# Side-chain substitutions in a minibinder against an amino acid kinase family protein

A surface that mixes hydrophobic and polar groups poses a double problem: a binder must cover the nonpolar side chains without depriving the polar ones of hydrogen-bonding partners. The target here, an amino acid kinase family protein from Planctomycetota, presents such a surface, formed largely by helices with an adjoining loop.

Target sequence: MRRVIKIGGSLLLRDALSDSIQAWAVRQPPAQTIGIVGGGELIDAVRRLDAAFPSPSSWLHWQCVGLLRTTFEWLAPQLSGWHIESTPEQFERLRRFPECHHHLVAVDAFYHAATPSPLPEDWTTTTDAIAGWLSILIGADELVLLKSCDVDTSRSLSELARQGVVDAALPMLADRLPPVRFVNLAAEADR

Starting minibinder sequence: MSLDRGIFLFIIFAFVFSDLKDSPEFRKDLKKFLKEFRELAAKGDDEEAEKLKLKFYDKYFKK

Backbone model:
Amino acid sequence: MRRVIKIGGSLLLRDALSDSIQAWAVRQPPAQTIGIVGGGELIDAVRRLDAAFPSPSSWLHWQCVGLLRTTFEWLAPQLSGWHIESTPEQFERLRRFPECHHHLVAVDAFYHAATPSPLPEDWTTTTDAIAGWLSILIGADELVLLKSCDVDTSRSLSELARQGVVDAALPMLADRLPPVRFVNLAAEADR
Amino acid sequence: MSLDRGIFLFIIFAFVFSDLKDSPEFRKDLKKFLKEFRELAAKGDDEEAEKLKLKFYDKYFKK
């Protein structure tokens, strides 16, 4: 079993984030777990910069992908026992040899300008959509979006995207996506 | 050619989190830098793009 998880960037400010991730992961059915990290307020700041000084969307998209390595490097040391995958070679190895380990992967290890992708290179594509693409790319059995708030799961991905809950590009992948789960790590529901 | 993370983080900090965002000189220089850097990088003038980056950084990071 293979599971992609996206750690929402809004979670990065939580003091107990690493403990919450570890506790959640232990409760899940055994799987090779592949995590990526959102940009959080760092990407929000780029949005403000772009609003003031507009850049070509494709160029800025790839600048933001490079910037995601920063949140990755910040979180990686906090995840004791996780395998940290920062290069294309490391990503290809985990892809070929699915062992039931927990991996944190730098987004630019599998997603850069030279790689084929169906995603638009603009603001409709941020880490939610990239996690969706990752789940397709590796044939994951599920995609889990770790959020800081509750999500109304009675709504379709298209409805959620229209409301700004997920990237607008994520529903474009809907026919190819594995089952998608939302988890509110900010809630103490397991008490 | 892309911006390296160091200069990109500096620009974000300067524009979003500092008083430089209110400086007309900084705003003019940043707008010019972003446009010219992209143009040089698109032409493959990597050496000139690097010079432009260092000049901008030195102006606003120096004491």

In the starting complex, the binder's first helix lays F8, L9, I12 and F15 across a patch that includes target L42, V46, L49 and L67, while its second helix meets target F53 and W59. All structures and changes in binding described here are computed, and none has been confirmed by measurement. Each mutant is made from, and compared with, the current lead, meaning the best design so far.

## R5→K and L30→W

The R5→K, L30→W mutant is predicted to bind the target far worse than the starting design. Originally, binder R5 rests against target R69, hydrogen-bonds to T70 and pairs with E73, while binder L30 contacts target F53. The mutant yields no reliable model of the complex, so losing the guanidinium group cannot be distinguished from adding a bulky indole as the cause.

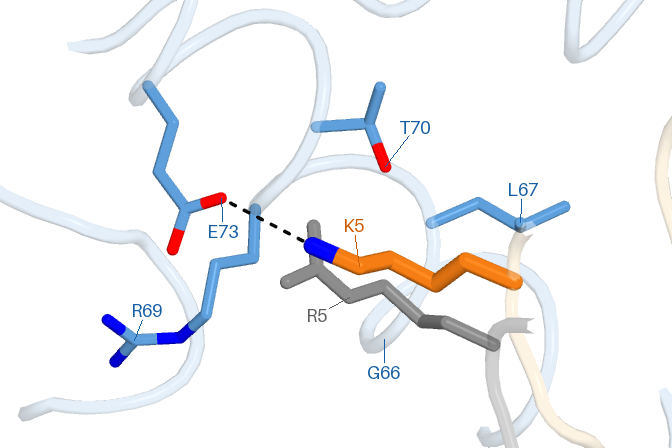
Binder R5→K near target R69, T70 and E73, with the old side chain in gray, the new one in orange and target residues in blue. In every panel, a dashed line is a polar contact in that particular model; a bond that most other predictions lack is treated as absent in the text.

## V16→G

With V16→G, modelled binding appears diminished. Valine sits against target A45, whereas glycine only grazes A45 and R48. Binder I12 gains contact with target L67, but this apparently does not offset the missing side chain or glycine's poor helix propensity. The starting design remains the current lead.

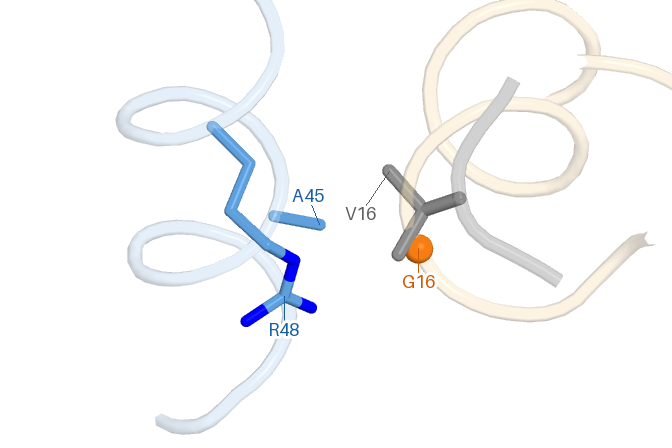
Binder V16→G beside target A45 and R48.

## D4→S and V16→N

The binder receives D4→S and V16→N, and the predicted outcome is an improvement. Asparagine preserves the contact with target A45 and adds hydrogen bonds to the A45 backbone and to R48. Binder I12 also reaches A45, while binder I11 leaves target L49. Position 4 has no lasting target contact before or after, so the amide is the likelier contributor, although its effect is not isolated. Both substitutions enter the current lead.

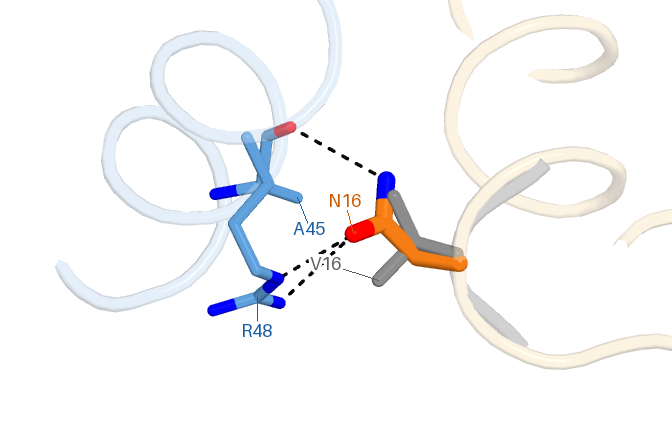
Binder V16→N beside target A45 and R48.

## F15→S and R38→W

Compared with the current lead, F15→S with R38→W produces far looser predicted binding. Binder F15 covers target L49, A52 and F53, and binder R38 hydrogen-bonds to target S55 while lying along P56 and W59. The mutant cannot be placed with confidence. Serine plausibly leaves a hydrophobic patch uncovered, and a rigid indole may fit poorly along the loop, but either could be responsible.

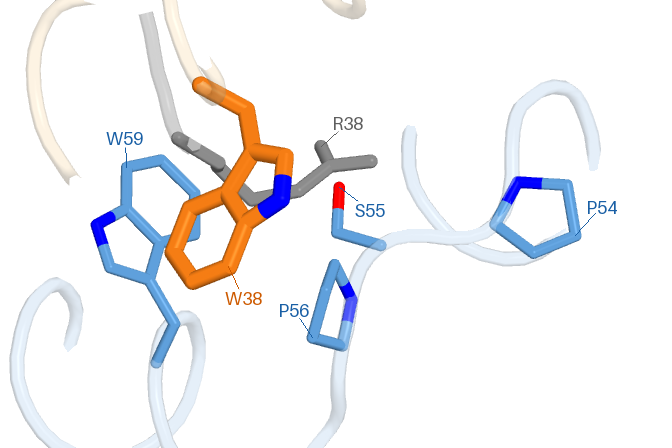
Binder R38→W near target P54, S55, P56 and W59.

## L3→I and R5→E

Against the current lead, L3→I with R5→E lowers predicted affinity. Binder L3 had contacted target W59 and made a backbone hydrogen bond with Q63, and binder R5 had engaged target R69 and E73. Neither replacement keeps a stable contact, and binder F8 loses target V46 and Q63. A carboxylate near target E73 is a plausible liability, though the substitutions are not separated. Neither is retained.

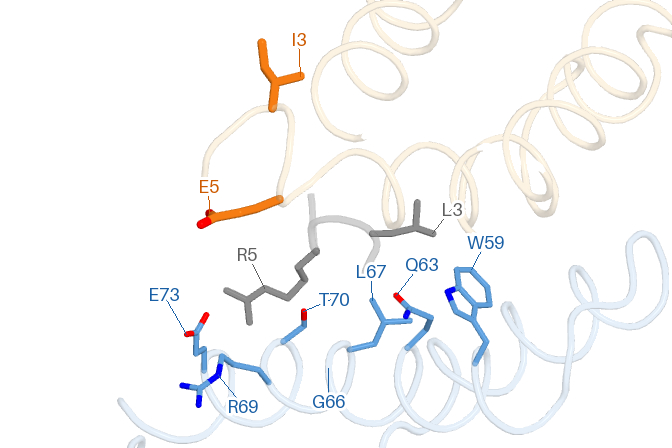
Binder L3→I and R5→E with target W59, Q63, R69 and E73.

## I12→V

The I12→V mutant is predicted to bind far better. Valine, one methylene smaller, retains target A45 and V46 but gives up L67. Binder R5 now lies against L67 and hydrogen-bonds to the backbone of target G66, although it loses its salt bridge with E73 and approaches the positively charged R69. Binder L3 releases target W59 and Q63.

The smaller side chain may let the first helix settle more favorably, but this mixed exchange of contacts does not fully explain so large a gain. I12→V joins D4→S and V16→N in the current lead.

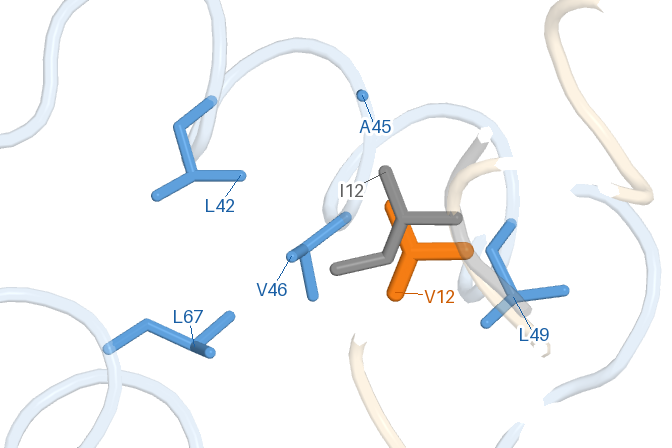
Binder I12→V among target L42, A45, V46, L49 and L67.

## F26→M and A41→Q

In the presence of F26→M and A41→Q, computed binding appears essentially unaffected. Position 26 makes no persistent target contact in either form. Glutamine at 41 reaches further than alanine and hydrogen-bonds to target W59 and Q63, yet the pair brings no net benefit and is not carried forward.

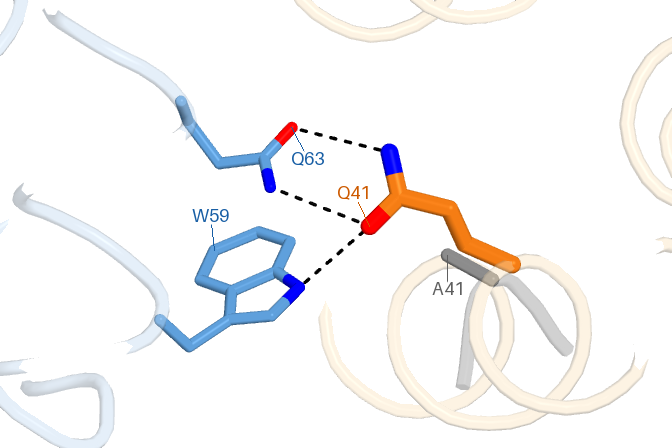
Binder A41→Q beside target W59 and Q63.

## F15→Y and A41→Q

F15→Y is introduced together with A41→Q, and the predicted result is a steep decline. Tyrosine contacts target R48, L49, A52 and F53, as phenylalanine does, and the glutamine hydrogen-bonds to target W59. Elsewhere, binder R5 trades its bond to target G66 for a salt bridge with E73, binder F8 loses target L60, and binder L34 loses target L49. These scattered changes suggest a shift in how the binder sits.

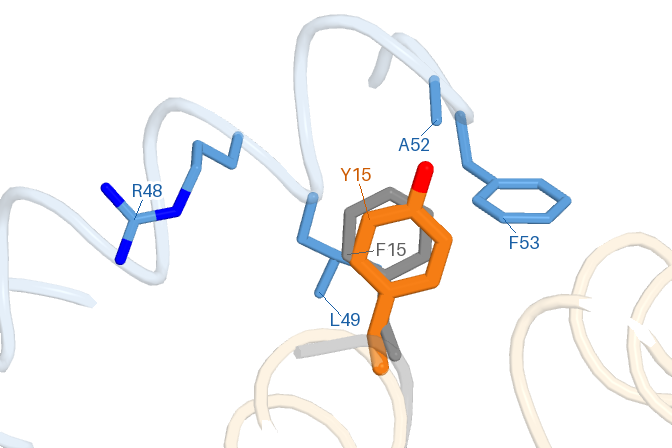
Binder F15→Y with target R48, L49, A52 and F53.

## F15→R

Relative to the current lead, F15→R is expected to give much looser binding. No dependable bound structure emerges. The substitution removes a ring that covers target L49, A52 and F53 and would put a positive charge near target R48, both of which are probably unfavorable.

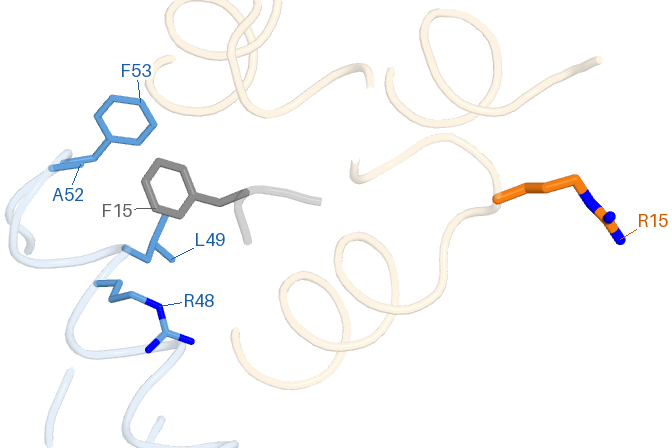
Binder F15→R, overlaid on the earlier design's pose, with target R48, L49, A52 and F53.

## F15→Y and D58→N

With the current lead as the baseline, F15→Y plus D58→N sharply lowers computed affinity. The ring again keeps its neighbors, and position 58, in the third helix, has no steady partner on the target either way. Binder R5 moves from target G66 to T70, and binder L3 returns to target W59 and Q63. Both tyrosine-bearing mutants fare badly, which suggests that the hydroxyl is poorly accommodated, although F15→Y is not tested alone.

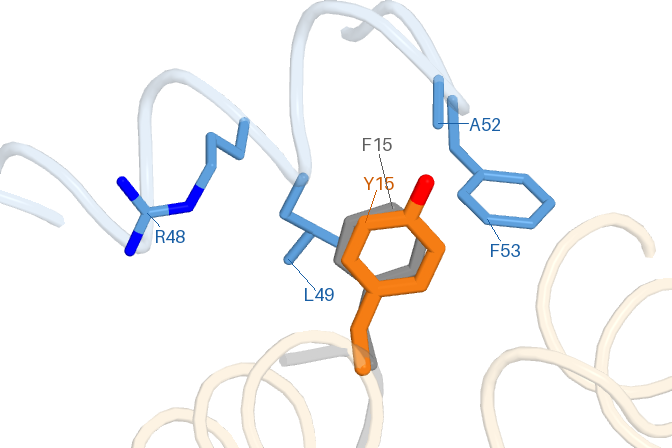
Binder F15→Y beside target R48, L49, A52 and F53.

## F8→Y and N16→Y

The F8→Y, N16→Y mutant binds far worse in the prediction. Tyrosine at 8 retains target W59, L60, Q63 and L67 but loses V46. Tyrosine at 16 leans on target A45 and R48 without asparagine's hydrogen bonds. Binder R5 also loses its bond to target G66, and binder F15 its contact with target R48. Either a hydroxyl in hydrophobic surroundings or the missing amide could account for the decline.

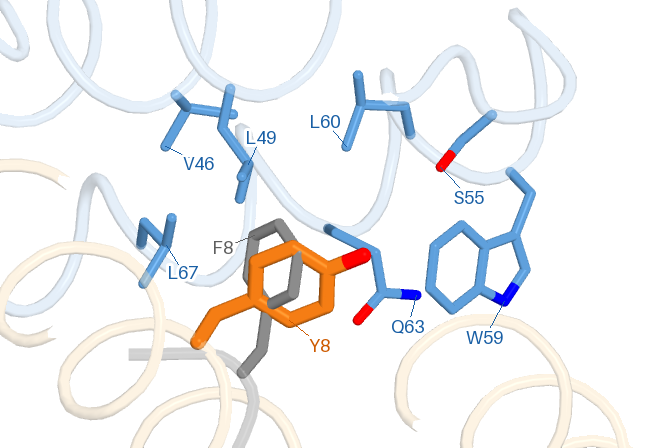
Binder F8→Y among target V46, W59, L60, Q63 and L67.

## R27→K

With R27→K, predicted binding appears greatly diminished. Lysine lies against target F53 just as arginine does, so the local contacts do not explain the result, though a flat guanidinium group may suit the ring better. Further away, binder R5 switches its hydrogen bond from target G66 to T70, binder F8 loses target W59, and binder L3 regains target W59 and Q63.

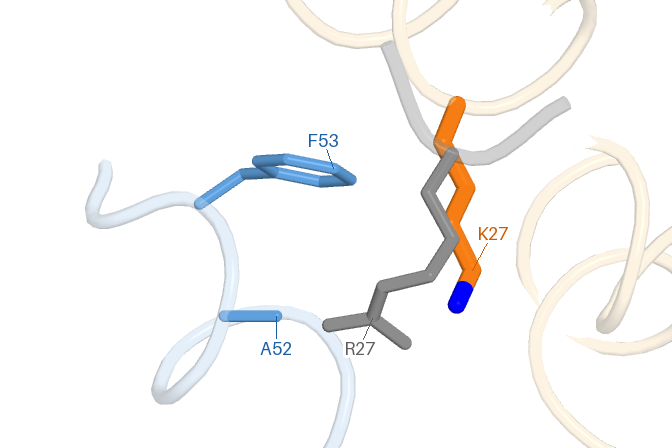
Binder R27→K near target A52 and F53.

## F37→H

The substitution F37→H is made, and the computed outcome is a decline. Phenylalanine rests on target W59, whereas the smaller, more polar histidine holds no stable contact, presumably leaving the indole less well covered. Binder R5 again shifts from target G66 to T70 as binder L3 returns to target W59 and Q63.

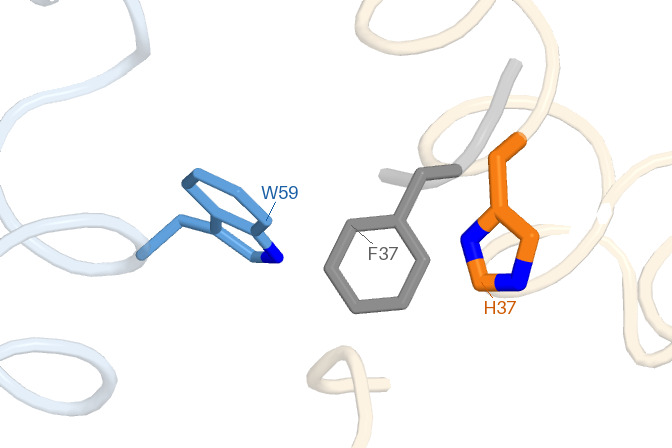
Binder F37→H beside target W59.

## A41→Q

On its own, A41→Q produces far looser predicted binding than the current lead. Alanine has no regular target contact, and glutamine adds a hydrogen bond to target W59. However, binder L34 loses target L49, and binder R5 gives up its bond to target G66 for T70 and E73. The longer side chain may disturb the overall fit. Its neutral result alongside F26→M suggests that methionine compensates, in a way the contacts do not make clear.

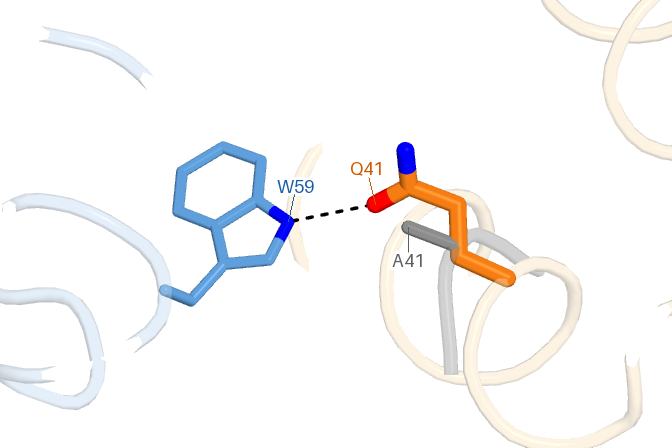
Binder A41→Q beside target W59, with the old binder overlaid on the new pose.

## F37→H and K63→Q

Taking the current lead as the reference, F37→H with K63→Q greatly lowers predicted affinity. Histidine again loses target W59, and here binder F8 does too, while binder R5 and L3 rearrange as with F37→H alone. Binder position 63 has no sustained target contact as lysine or glutamine, so its part in the larger decline is unexplained.

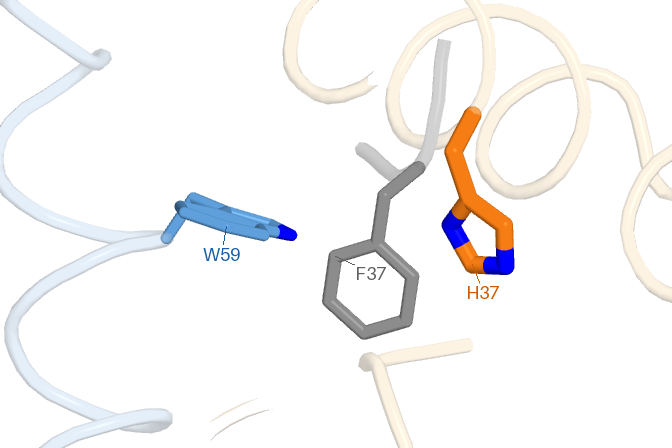
Binder F37→H next to target W59.

## L9→R and K31→Y

The L9→R, K31→Y mutant is expected to bind far worse. In the current lead, binder L9 nestles against target L42 and L67, and binder K31 contacts target F53. The mutant has no trustworthy bound model. Burying a charge between leucines is a likely penalty, but a contribution from the tyrosine cannot be excluded.

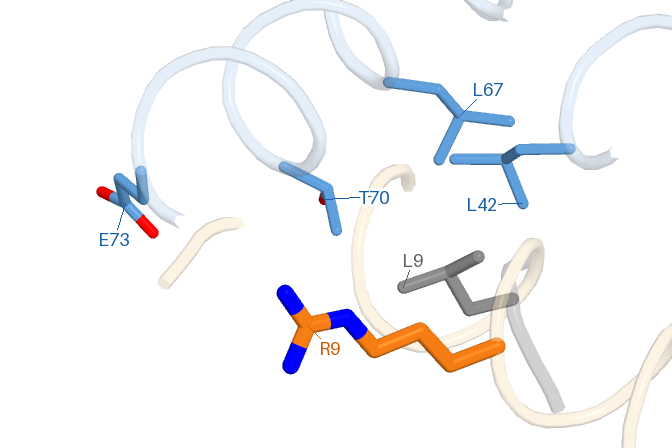
Binder L9→R, overlaid on the earlier design's pose, with target L42, L67, T70 and E73.

## The resulting design

The best design overall carries D4→S, I12→V and V16→N. It is predicted to bind far better than the starting minibinder, and its interface is modelled with confidence.

Final sequence: MSLSRGIFLFIVFAFNFSDLKDSPEFRKDLKKFLKEFRELAAKGDDEEAEKLKLKFYDKYFKK

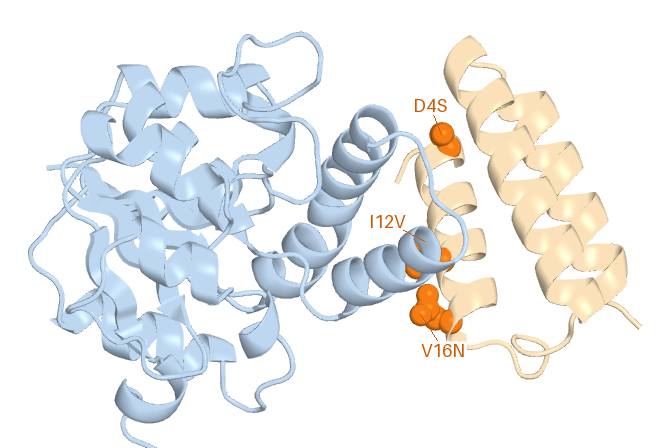
The whole final complex, with the target in pale blue, the binder in pale orange and side chains that differ from the start as orange spheres.

## What the target asks of a binder

The predictions favor a first helix with a closely sized hydrophobic face: phenylalanine at 8 and 15, leucine at 9, and valine rather than isoleucine at 12, against target A45 and V46. Polar side chains flank this face, with asparagine at 16 bonding to target R48 and the A45 backbone, and arginine at 5 bonding to the target G66 backbone and pairing with D108. Loss of the G66 bond recurs among weaker-ranked mutants, so it may mark a well-seated helix.

On the second helix, the predictions favor keeping arginine at 27 against target F53 and phenylalanine at 37 against target W59, with alanine at 41. Binder K31, L34 and R38 complete the contact surface, although none is tested alone. The models argue against placing charges or hydroxyls on the hydrophobic face, using glycine at 16, or treating lysine as equivalent to arginine. They also caution against adding a hydrogen bond at the expense of existing packing.